# A minibinder on the strands and loops of a DUF6314 protein

The binder covers an exposed β-strand of the target, a hydrophobic patch at one end of that strand, and an aromatic pocket bordered by charged loops. The target is a DUF6314 domain-containing protein from Mycosphaerellales, and the minibinder has 67 residues. Every structure here, like every gain, loss or tie in binding, is computed rather than measured.

Target: MAPPTVAAAIFEGLKGSWRLRRSLNSQLSGFPSGIFEGVAQFRPRTPTAHSAAGELVYSEQGELKTDNGFTLKANRKYVYRYNADEDKISAWFVKEDTKAKDGEEEVDYLFHDLEIDAEGKGIAGRGEHLCVLDMYWAYYEFRLPKLAEVGASERMDVFGVRYKVKGPQKDYTSDTAYERTFSEDVAVL

Starting binder: MEYEEAGVKYKIEELPSDDPDIKILRITLEYGGKTLPFIDIYSEKLPDPDFNSVSVIAESGTEIPVI

Backbone model:
């Protein structure tokens, strides 16, 4: 039995619910720095493109407590796709007028491809995107569980994403740590 | 836009931008006649990797929409 590729394993491992903590460190006055805490989901759905063997709607929401004393509530969405023929994961923007339509989010255009490197101790992913005048560099770090361990169809329990952003009005680093959860149900709170 | 509770004034102003695809929204607090620190939120017409929506949370828990 052939094992899944690293990219396929990562894509499967992302599915589900996550708690996140993000550190924002901005070099420009005015742009917020602080700690964001929240929840995220990678929700599978029937792919909306012929090239996609799998599709995950990513959503996050939480609160940013800025270093200068503001509390901001924020959210965002993306769509992640897996292309089995190319063995590639990619991240895509959601059309603005569909972001509030849970289950009907429409893909807009490519945010970035994930270039995966599993050569070293861990599994890294990299991507880049030019957003108007702002350059975004994405750095993913994945920790897949041992594939052959007894009793394990183990899912990835942690991963991280760093964004480095530079442009005329943005110069910041965003470091996010994700930890898997089993429920974001308000009734459990 | 202005919102006030318990002597704290929350002010959201759109600032001039040289790029027609970028909207700059400045959030300030005013208390006791003094303007406190500010934060700028950059909102782009095209999908923005930073934020899809943002609200300021007042001390009461009231959400004050920004974008």
């Amino acid at each position: 039995m052939a094992p899944p590729t690293v990219a396929a394993a990562i894509f499967e491992g992302l599915k589900g619910s996550w708690r996140l903590r993000r550190s924002l460190n901005s070099q420009l006055s005015g742009f917020p720095s602080g700690i964001f805490e929240g929840v995220a989901q990678f929700r599978p759905r029937t792919p909306t493109a012929h090239s996609a063997a799998g599709e995950l709607v990513y959503s996050e929401q939480g609160e940013l407590k800025t270093d200068n004393g503001f509390t901001l509530k924020a959210n965002r969405k993306y769509v992640y796709r897996y292309n089995a023929d190319e063995d590639k994961i990619s991240a895509w923007f959601v059309k603005e007028d569909t972001k509030a339509k849970d289950g009907e989010e429409e893909v807009d255009y490519l945010f970035h491809d994930l270039e995966i490197d599993a050569e070293g101790k861990g599994i890294a992913g990299r991507g880049e995107h030019l957003c108007v005048l702002d350059m975004y560099w994405a750095y993913y770090e994945f920790r897949l569980p041992k594939l052959a361990e007894v009793g394990a169809s183990e899912r990835m329990d942690v991963f991280g994403v760093r964004y480095k952003v530079k442009g005329p009005q943005k110069d910041y680093t965003s470091d996010t740590a994700y930890e898997r959860t089993f429920s974001e149900d308000v009734a459990v709170l | 836009m202005e919102y006030e509770e318990a002597g704290v004034k929350y002010k959201i102003e759109e600032l001039p931008s040289d790029d027609p695809d970028i909207k700059i929204l400045r959030i300030t607090l005013e208390y006791g006649g003094k303007t406190l620190p500010f934060i700028d939120i950059y909102s782009e017409k095209l999908p923005d990797p930073d934020f899809n929506s943002v609200s300021v949370i007042a001390e009461s828990g009231t959400e004050i929409p920004v974008i």

The binder's fifth strand pairs with the target's Thr71 to Asn75, while its third and fourth strands cover the target's Phe70. The loop before the fifth strand puts the binder's Pro49 and Asp50 into the pocket. Each trial mutates the parent, meaning the best binder so far.

## The strands and the hydrophobic patch

Introduced into the starting binder, Ile39→Thr/Ser55→Trp is a large predicted setback for binding. Ile39 normally rests against the target's Pro32, Thr66, Asn68 and Phe70, and Ser55 pairs through its backbone with the target's Lys73. The variant cannot be placed reliably. Lost hydrophobic surface or crowding by tryptophan could each be responsible.

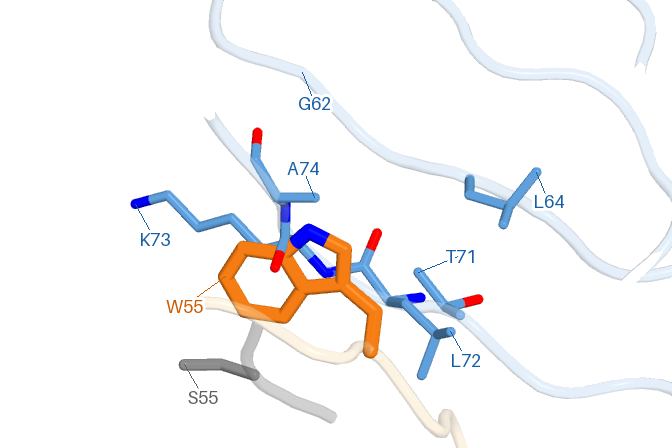
Ser55→Trp near the target's Thr71 to Ala74, overlaid on the parent's pose, with the old side chain gray, the new one orange and target residues blue. In every panel, a dashed line is a polar contact in that particular model; a bond that most other predictions lack is treated as absent in the text.

Taken alone, Pro37→Ser is predicted to bind less tightly than the parent. Proline, in the fourth strand, leans on the target's Asn68, whereas serine only grazes target residues Ser29 to Pro32. The binder shifts, and its Ile27 leaves the target's Phe70. Proline's rigidity may help position this parent.

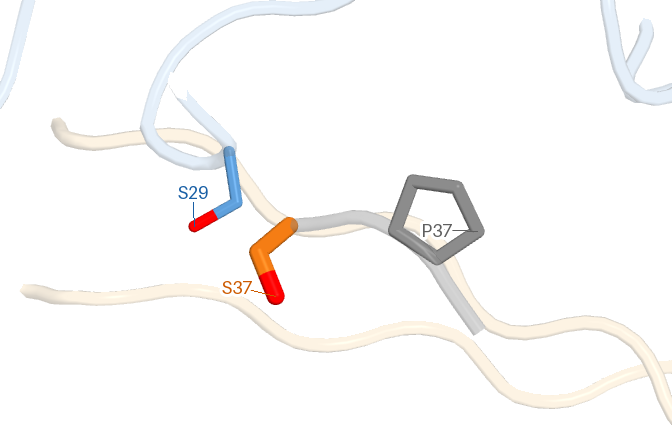
Pro37→Ser near the target's Ser29, with the old binder overlaid on the new pose.

## The fourth strand and the pocket loop

Carrying Tyr42→Asp/Leu46→Tyr, the binder is expected to bind worse than the parent. Tyr42 lies against the target's Phe31 and Gln169. Aspartate instead forms a salt bridge with the target's Lys170, but sits near the like charge of its Asp134. Tyr46 finds no lasting partner, and the binder's Pro49 loses the target's Tyr78, Phe93 and Phe111, a loosening that may outweigh the new bridge.

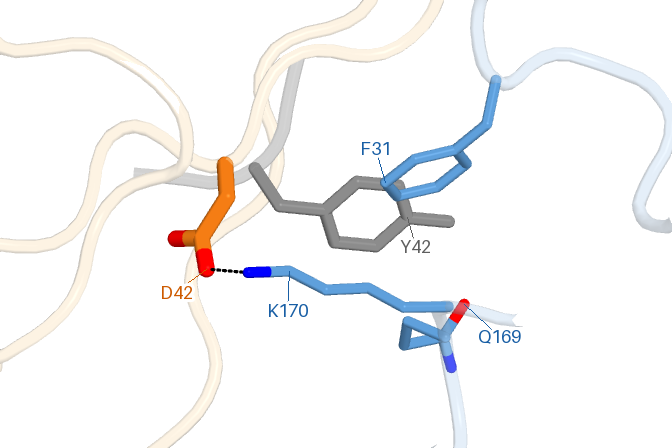
Tyr42→Asp with the target's Phe31, Gln169 and Lys170.

Built from the same parent, Asp50→Asn is the weaker binder in the prediction. Asp50 hydrogen-bonds to the target's Tyr136 and Tyr172 and pairs with its Lys170. With asparagine, no dependable pose emerges. The two side chains are nearly the same shape, so I infer that this site wants the charged carboxylate.

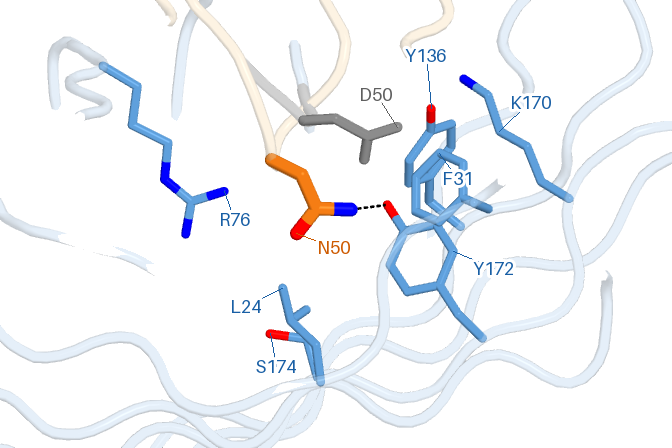
Asp50→Asn among the target's Arg76, Tyr136, Lys170 and Tyr172.

Set against the parent, Glu5→Lys/Tyr31→Glu/Pro37→Ser/Pro47→Gln ranks higher for predicted binding and becomes the new parent. Binder positions 5 and 31 make no persistent contact before or after, and Ser37 only brushes the target. Gln47 keeps proline's contacts with the target's Phe93 and Tyr109, and its amide can do what proline cannot: it hydrogen-bonds to the target's Asp108 and Val94 backbone. That is a plausible source of the gain, although the four mutations are not separated.

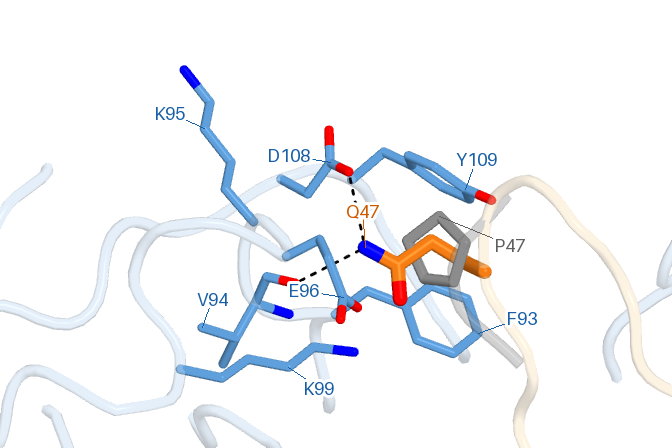
Pro47→Gln with the target's Phe93, Val94, Asp108 and Tyr109.

Introducing Glu44→Phe/Leu46→Tyr improves predicted binding, and both mutations are carried forward. Position 44 moves from the target's Cys131 and Val132 to its Gln169 and Lys170. Tyr46 takes over the vacated nonpolar surface, where leucine had no stable contact. Removing an acid near the target's Asp134 may also help. Tyr46 has already appeared in a losing pair, so it cannot simply be given the credit.

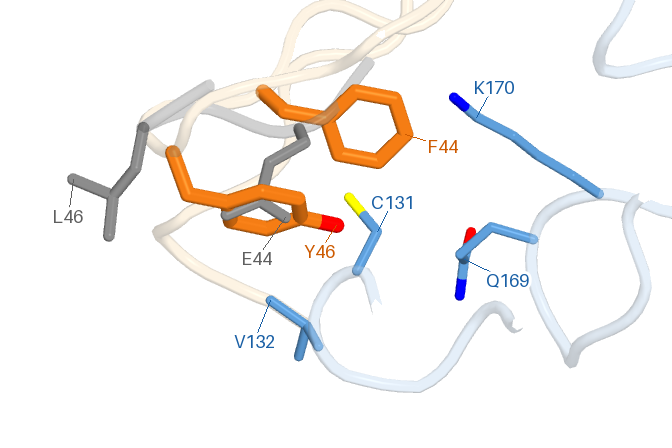
Glu44→Phe/Leu46→Tyr with the target's Cys131, Val132, Gln169 and Lys170.

## The pocket loop and its flanks

The Gln47→Arg/Asp48→Glu/Phe51→Tyr/Asn52→Ile variant is predicted to bind far less tightly than the parent. These mutations disturb Gln47's hydrogen bonds, Asp48's salt bridge to the target's Lys170, Phe51's seat on the target's Phe31 and Ala74, and Asn52 at the start of the strand pairing. The model cannot settle on a pose, and no single culprit can be named.

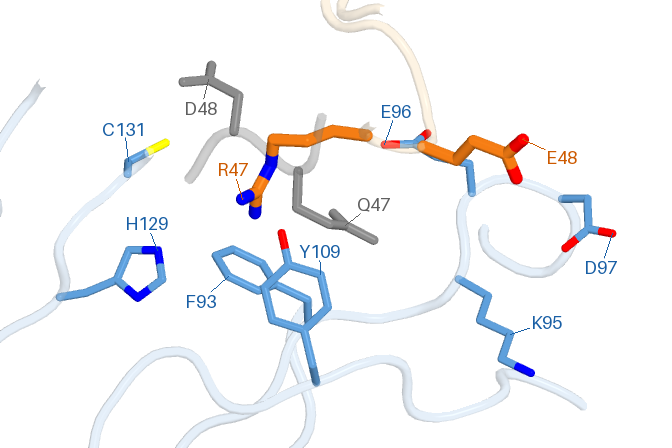
Gln47→Arg/Asp48→Glu near the target's Phe93, Glu96, Tyr109 and Cys131, overlaid on the parent's pose.

With Tyr46→Ile/Asp48→Glu/Ser55→Asp/Glu63→Tyr, the binder is expected to bind much worse. Its placement becomes uncertain, so the new contacts cannot be read. Position 46 loses the ring that covered the target's Cys131 and Val132, and the acid at 48 lengthens. Aspartate is a poor strand former for position 55, and tyrosine cannot reproduce Glu63's salt bridge to the target's Lys73.

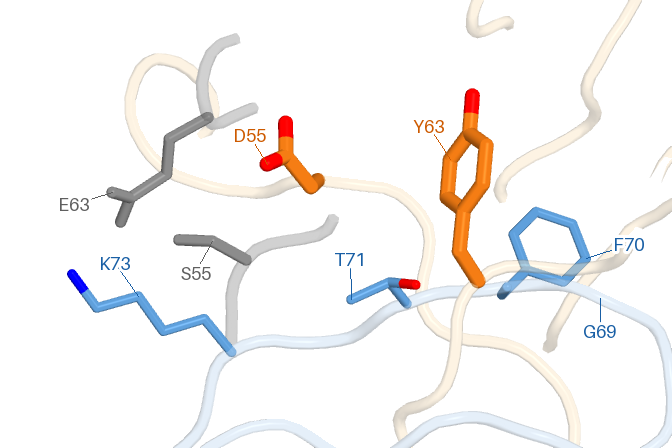
Ser55→Asp/Glu63→Tyr near the target's Phe70, Thr71 and Lys73, overlaid on the parent's pose.

Made from that parent, Phe38→Asp/Phe51→Leu is by far the weaker binder as modelled. Position 38 keeps its backbone hydrogen bond to the target's Asn68. Leu51 still touches the target's Phe31 but no longer reaches Ala74, and the binder's Tyr10 leaves the target's Phe70. Losing either aromatic ring could loosen the interface or the binder's own fold.

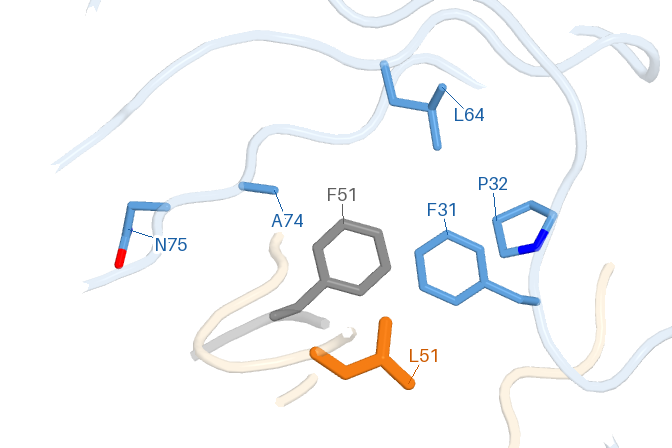
Phe51→Leu with the target's Phe31 and Ala74.

Compared with the parent, Asp48→Leu ranks far lower for predicted binding. The salt bridge to the target's Lys170 disappears, and leucine merely skims that lysine and the neighbouring Tyr136. This single mutation suggests that the loop needs aspartate's charge or its compact polar shape.

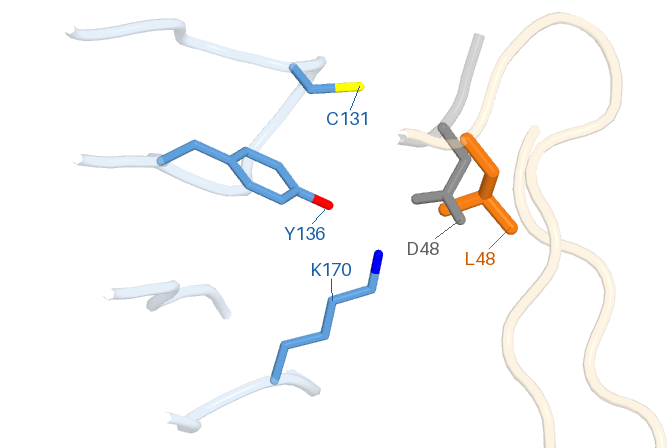
Asp48→Leu with the target's Cys131, Tyr136 and Lys170.

In this binder, Phe51→Gln/Glu63→Asp is a large predicted setback. Glutamine puts a polar group where the ring met the target's Phe31 and Ala74, and aspartate shortens the reach toward the target's Lys73. No trustworthy pose remains. The result fits a need for phenylalanine at 51, though that position is never mutated alone.

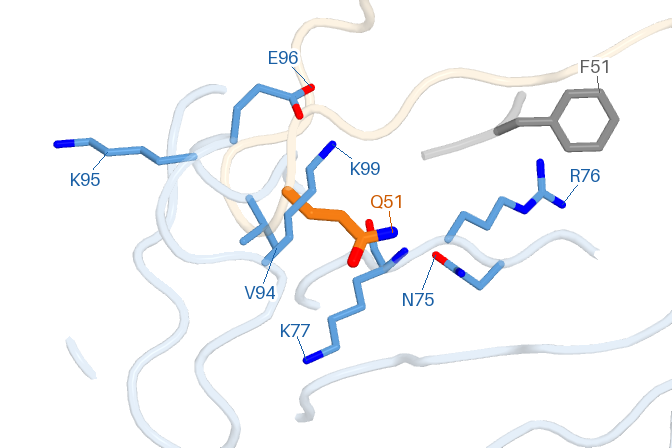
Phe51→Gln near the target's Asn75, Arg76 and Lys77, overlaid on the parent's pose.

## The end of the fourth strand

On its own, Phe44→Pro is predicted to bind more tightly, and this variant becomes the parent. Proline gives up the target's Gln169 and Lys170 and settles against its Cys131. The binder's Tyr46 leaves the target's Cys131 and Val132, while binder residues Asp21 and Ile22 move onto that valine. A small, rigid residue probably suits the point where the strand turns into the loop.

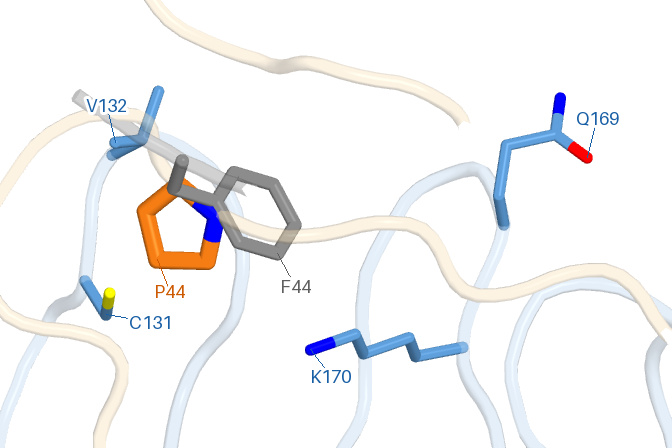
Phe44→Pro with the target's Cys131, Val132, Gln169 and Lys170.

Carrying Tyr42→Ser, the binder is expected to bind about as well as the parent, which is retained. Serine preserves the backbone hydrogen bonds to the target's Gly30 and Lys170 and still touches its Gln169. In this parent the ring appears dispensable, presumably because the main chain does the work.

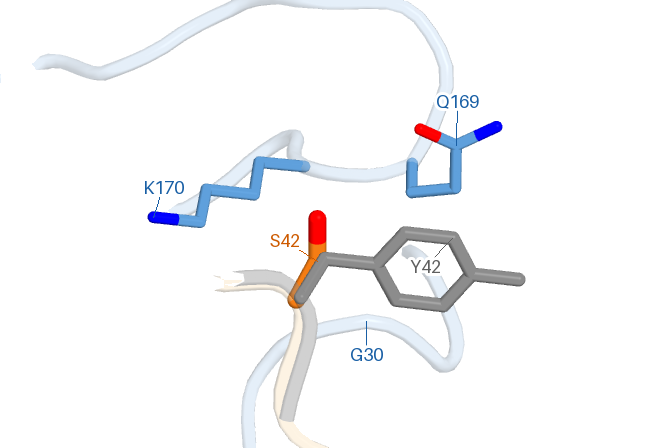
Tyr42→Ser with the target's Gly30, Gln169 and Lys170.

## The fifth strand and the edges of the interface

Derived from the Pro44 parent, Asn52→Gln is much the weaker binder by prediction. Glutamine keeps the backbone pairing with the target's Asn75 and the contacts with its Arg76 and Lys99, even adding a hydrogen bond to its Lys77 backbone. The binder does lose contact with the target's Val132 farther away, but the local contacts do not explain so large a drop.

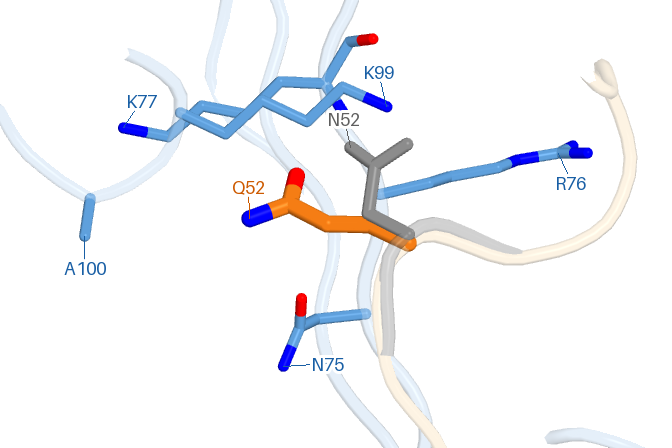
Asn52→Gln with the target's Asn75, Arg76, Lys77 and Lys99.

Against the parent, Asp40→Gln/Gln47→Pro/Asn52→Ala/Val54→Ile ranks far lower for predicted binding. Pro47 retains the target's Tyr109 but loses glutamine's hydrogen-bond network, and Ala52 no longer pairs with the target's Asn75. Position 40 goes from slight contact to none that lasts, while Ile54 stays on the target's Leu72. The binder shifts, plausibly because both sides of the pocket loop have loosened.

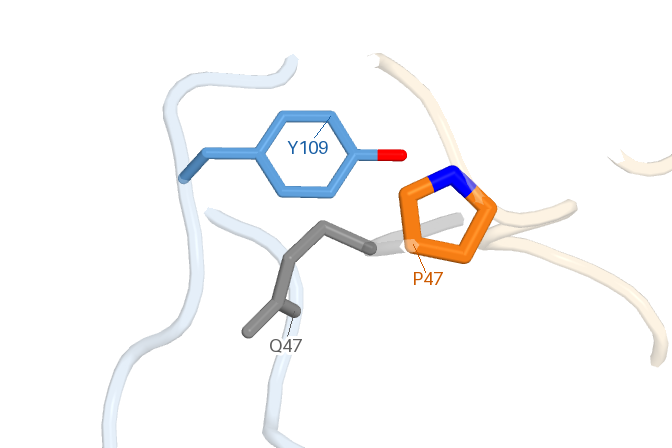
Gln47→Pro near the target's Tyr109, with the old binder overlaid on the new pose.

Introduced into the parent, Ser53→Thr is a predicted setback. Threonine makes the same backbone pairing and additional hydrogen bond with the target's Asn75. Its methyl group may nudge the binder, whose Asp21 and Ile22 leave the target's Val132, but the contacts at 53 offer no explanation.

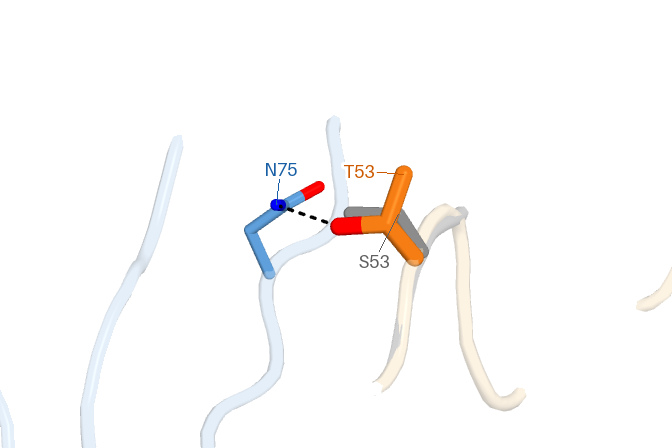
Ser53→Thr beside the target's Asn75.

The Ser37→Leu/Gln47→Asn variant is expected to bind far less tightly than the parent. Ser37, which by now hydrogen-bonds to the target's Asn68 and touches its Phe70, gives way to a leucine that reaches neither. The shorter Asn47 keeps the target's Phe93 and gains a backbone bond to its Tyr109, but loses the bonds to its Val94, Glu96, Lys99 and Asp108. The pose shifts, and either mutation could be the cause.

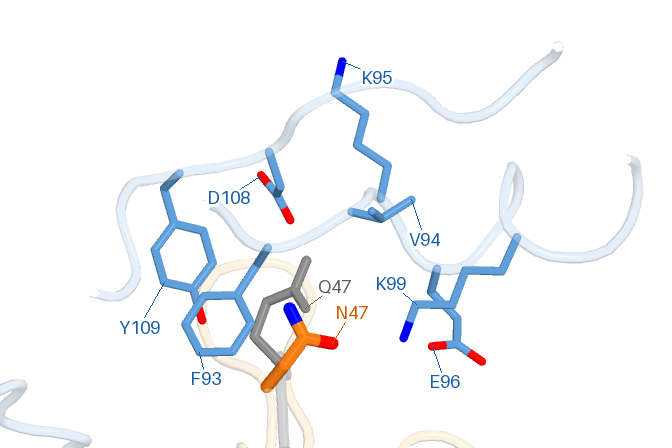
Gln47→Asn with the target's Phe93, Val94, Glu96, Lys99, Asp108 and Tyr109.

Carrying Asn52→Ser/Ile57→Phe, the binder is predicted to bind much worse. Both positions belong to the paired strand, Asn52 opposite the target's Asn75 and Ile57 against its Thr71 and Lys73. Shrinking one side chain and enlarging the other leaves no credible pose, perhaps because the pairing is disturbed at both ends.

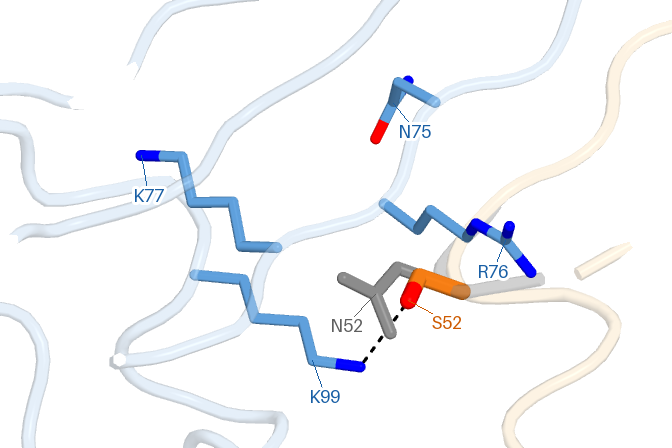
Asn52→Ser with the target's Asn75, Arg76, Lys77 and Lys99.

## The whole interface

The best design is the Pro44 parent, which differs from the start by Glu5→Lys/Tyr31→Glu/Pro37→Ser/Glu44→Pro/Leu46→Tyr/Pro47→Gln. It is predicted to bind far better, and its interface is modelled with confidence. Its Tyr46 now lies against the target's Glu96, Asp108 and Tyr109.

Final binder: MEYEKAGVKYKIEELPSDDPDIKILRITLEEGGKTLSFIDIYSPKYQDPDFNSVSVIAESGTEIPVI

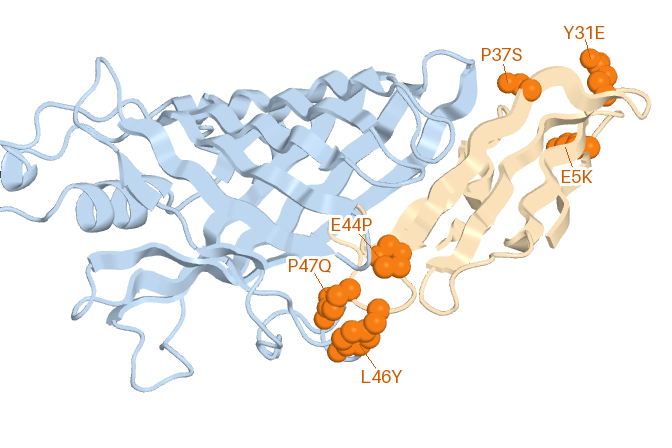
The final complex, with the target pale blue, the binder pale orange and the side chains that differ from the start as orange spheres.

The predictions favor a binder strand, residues 52 to 57, paired with the target's Thr71 to Asn75, with asparagine at 52, serine at 53 and Glu63 nearby to meet the target's Lys73. In the best model, the binder's Tyr10, Ile27, Leu29 and Ile39 cover the target's Phe70, and its Val54 and Val56 give the target's Leu72 hydrophobic partners.

At the pocket, the favored binder has Pro49 among the target's aromatic rings and Asp50 bonded to the target's Tyr136, Tyr172 and Lys170. It also keeps Asp48, although that residue's salt bridge is absent from the final model. Proline is preferred to phenylalanine at 44, and position 42 tolerates serine. Tyr46, Gln47 and Phe51 belong to the favored arrangement, with support only from combined mutations.

The predictions argue against neutralizing either loop aspartate or enlarging the side chains at 52 and 53, where even one extra carbon lowers computed binding.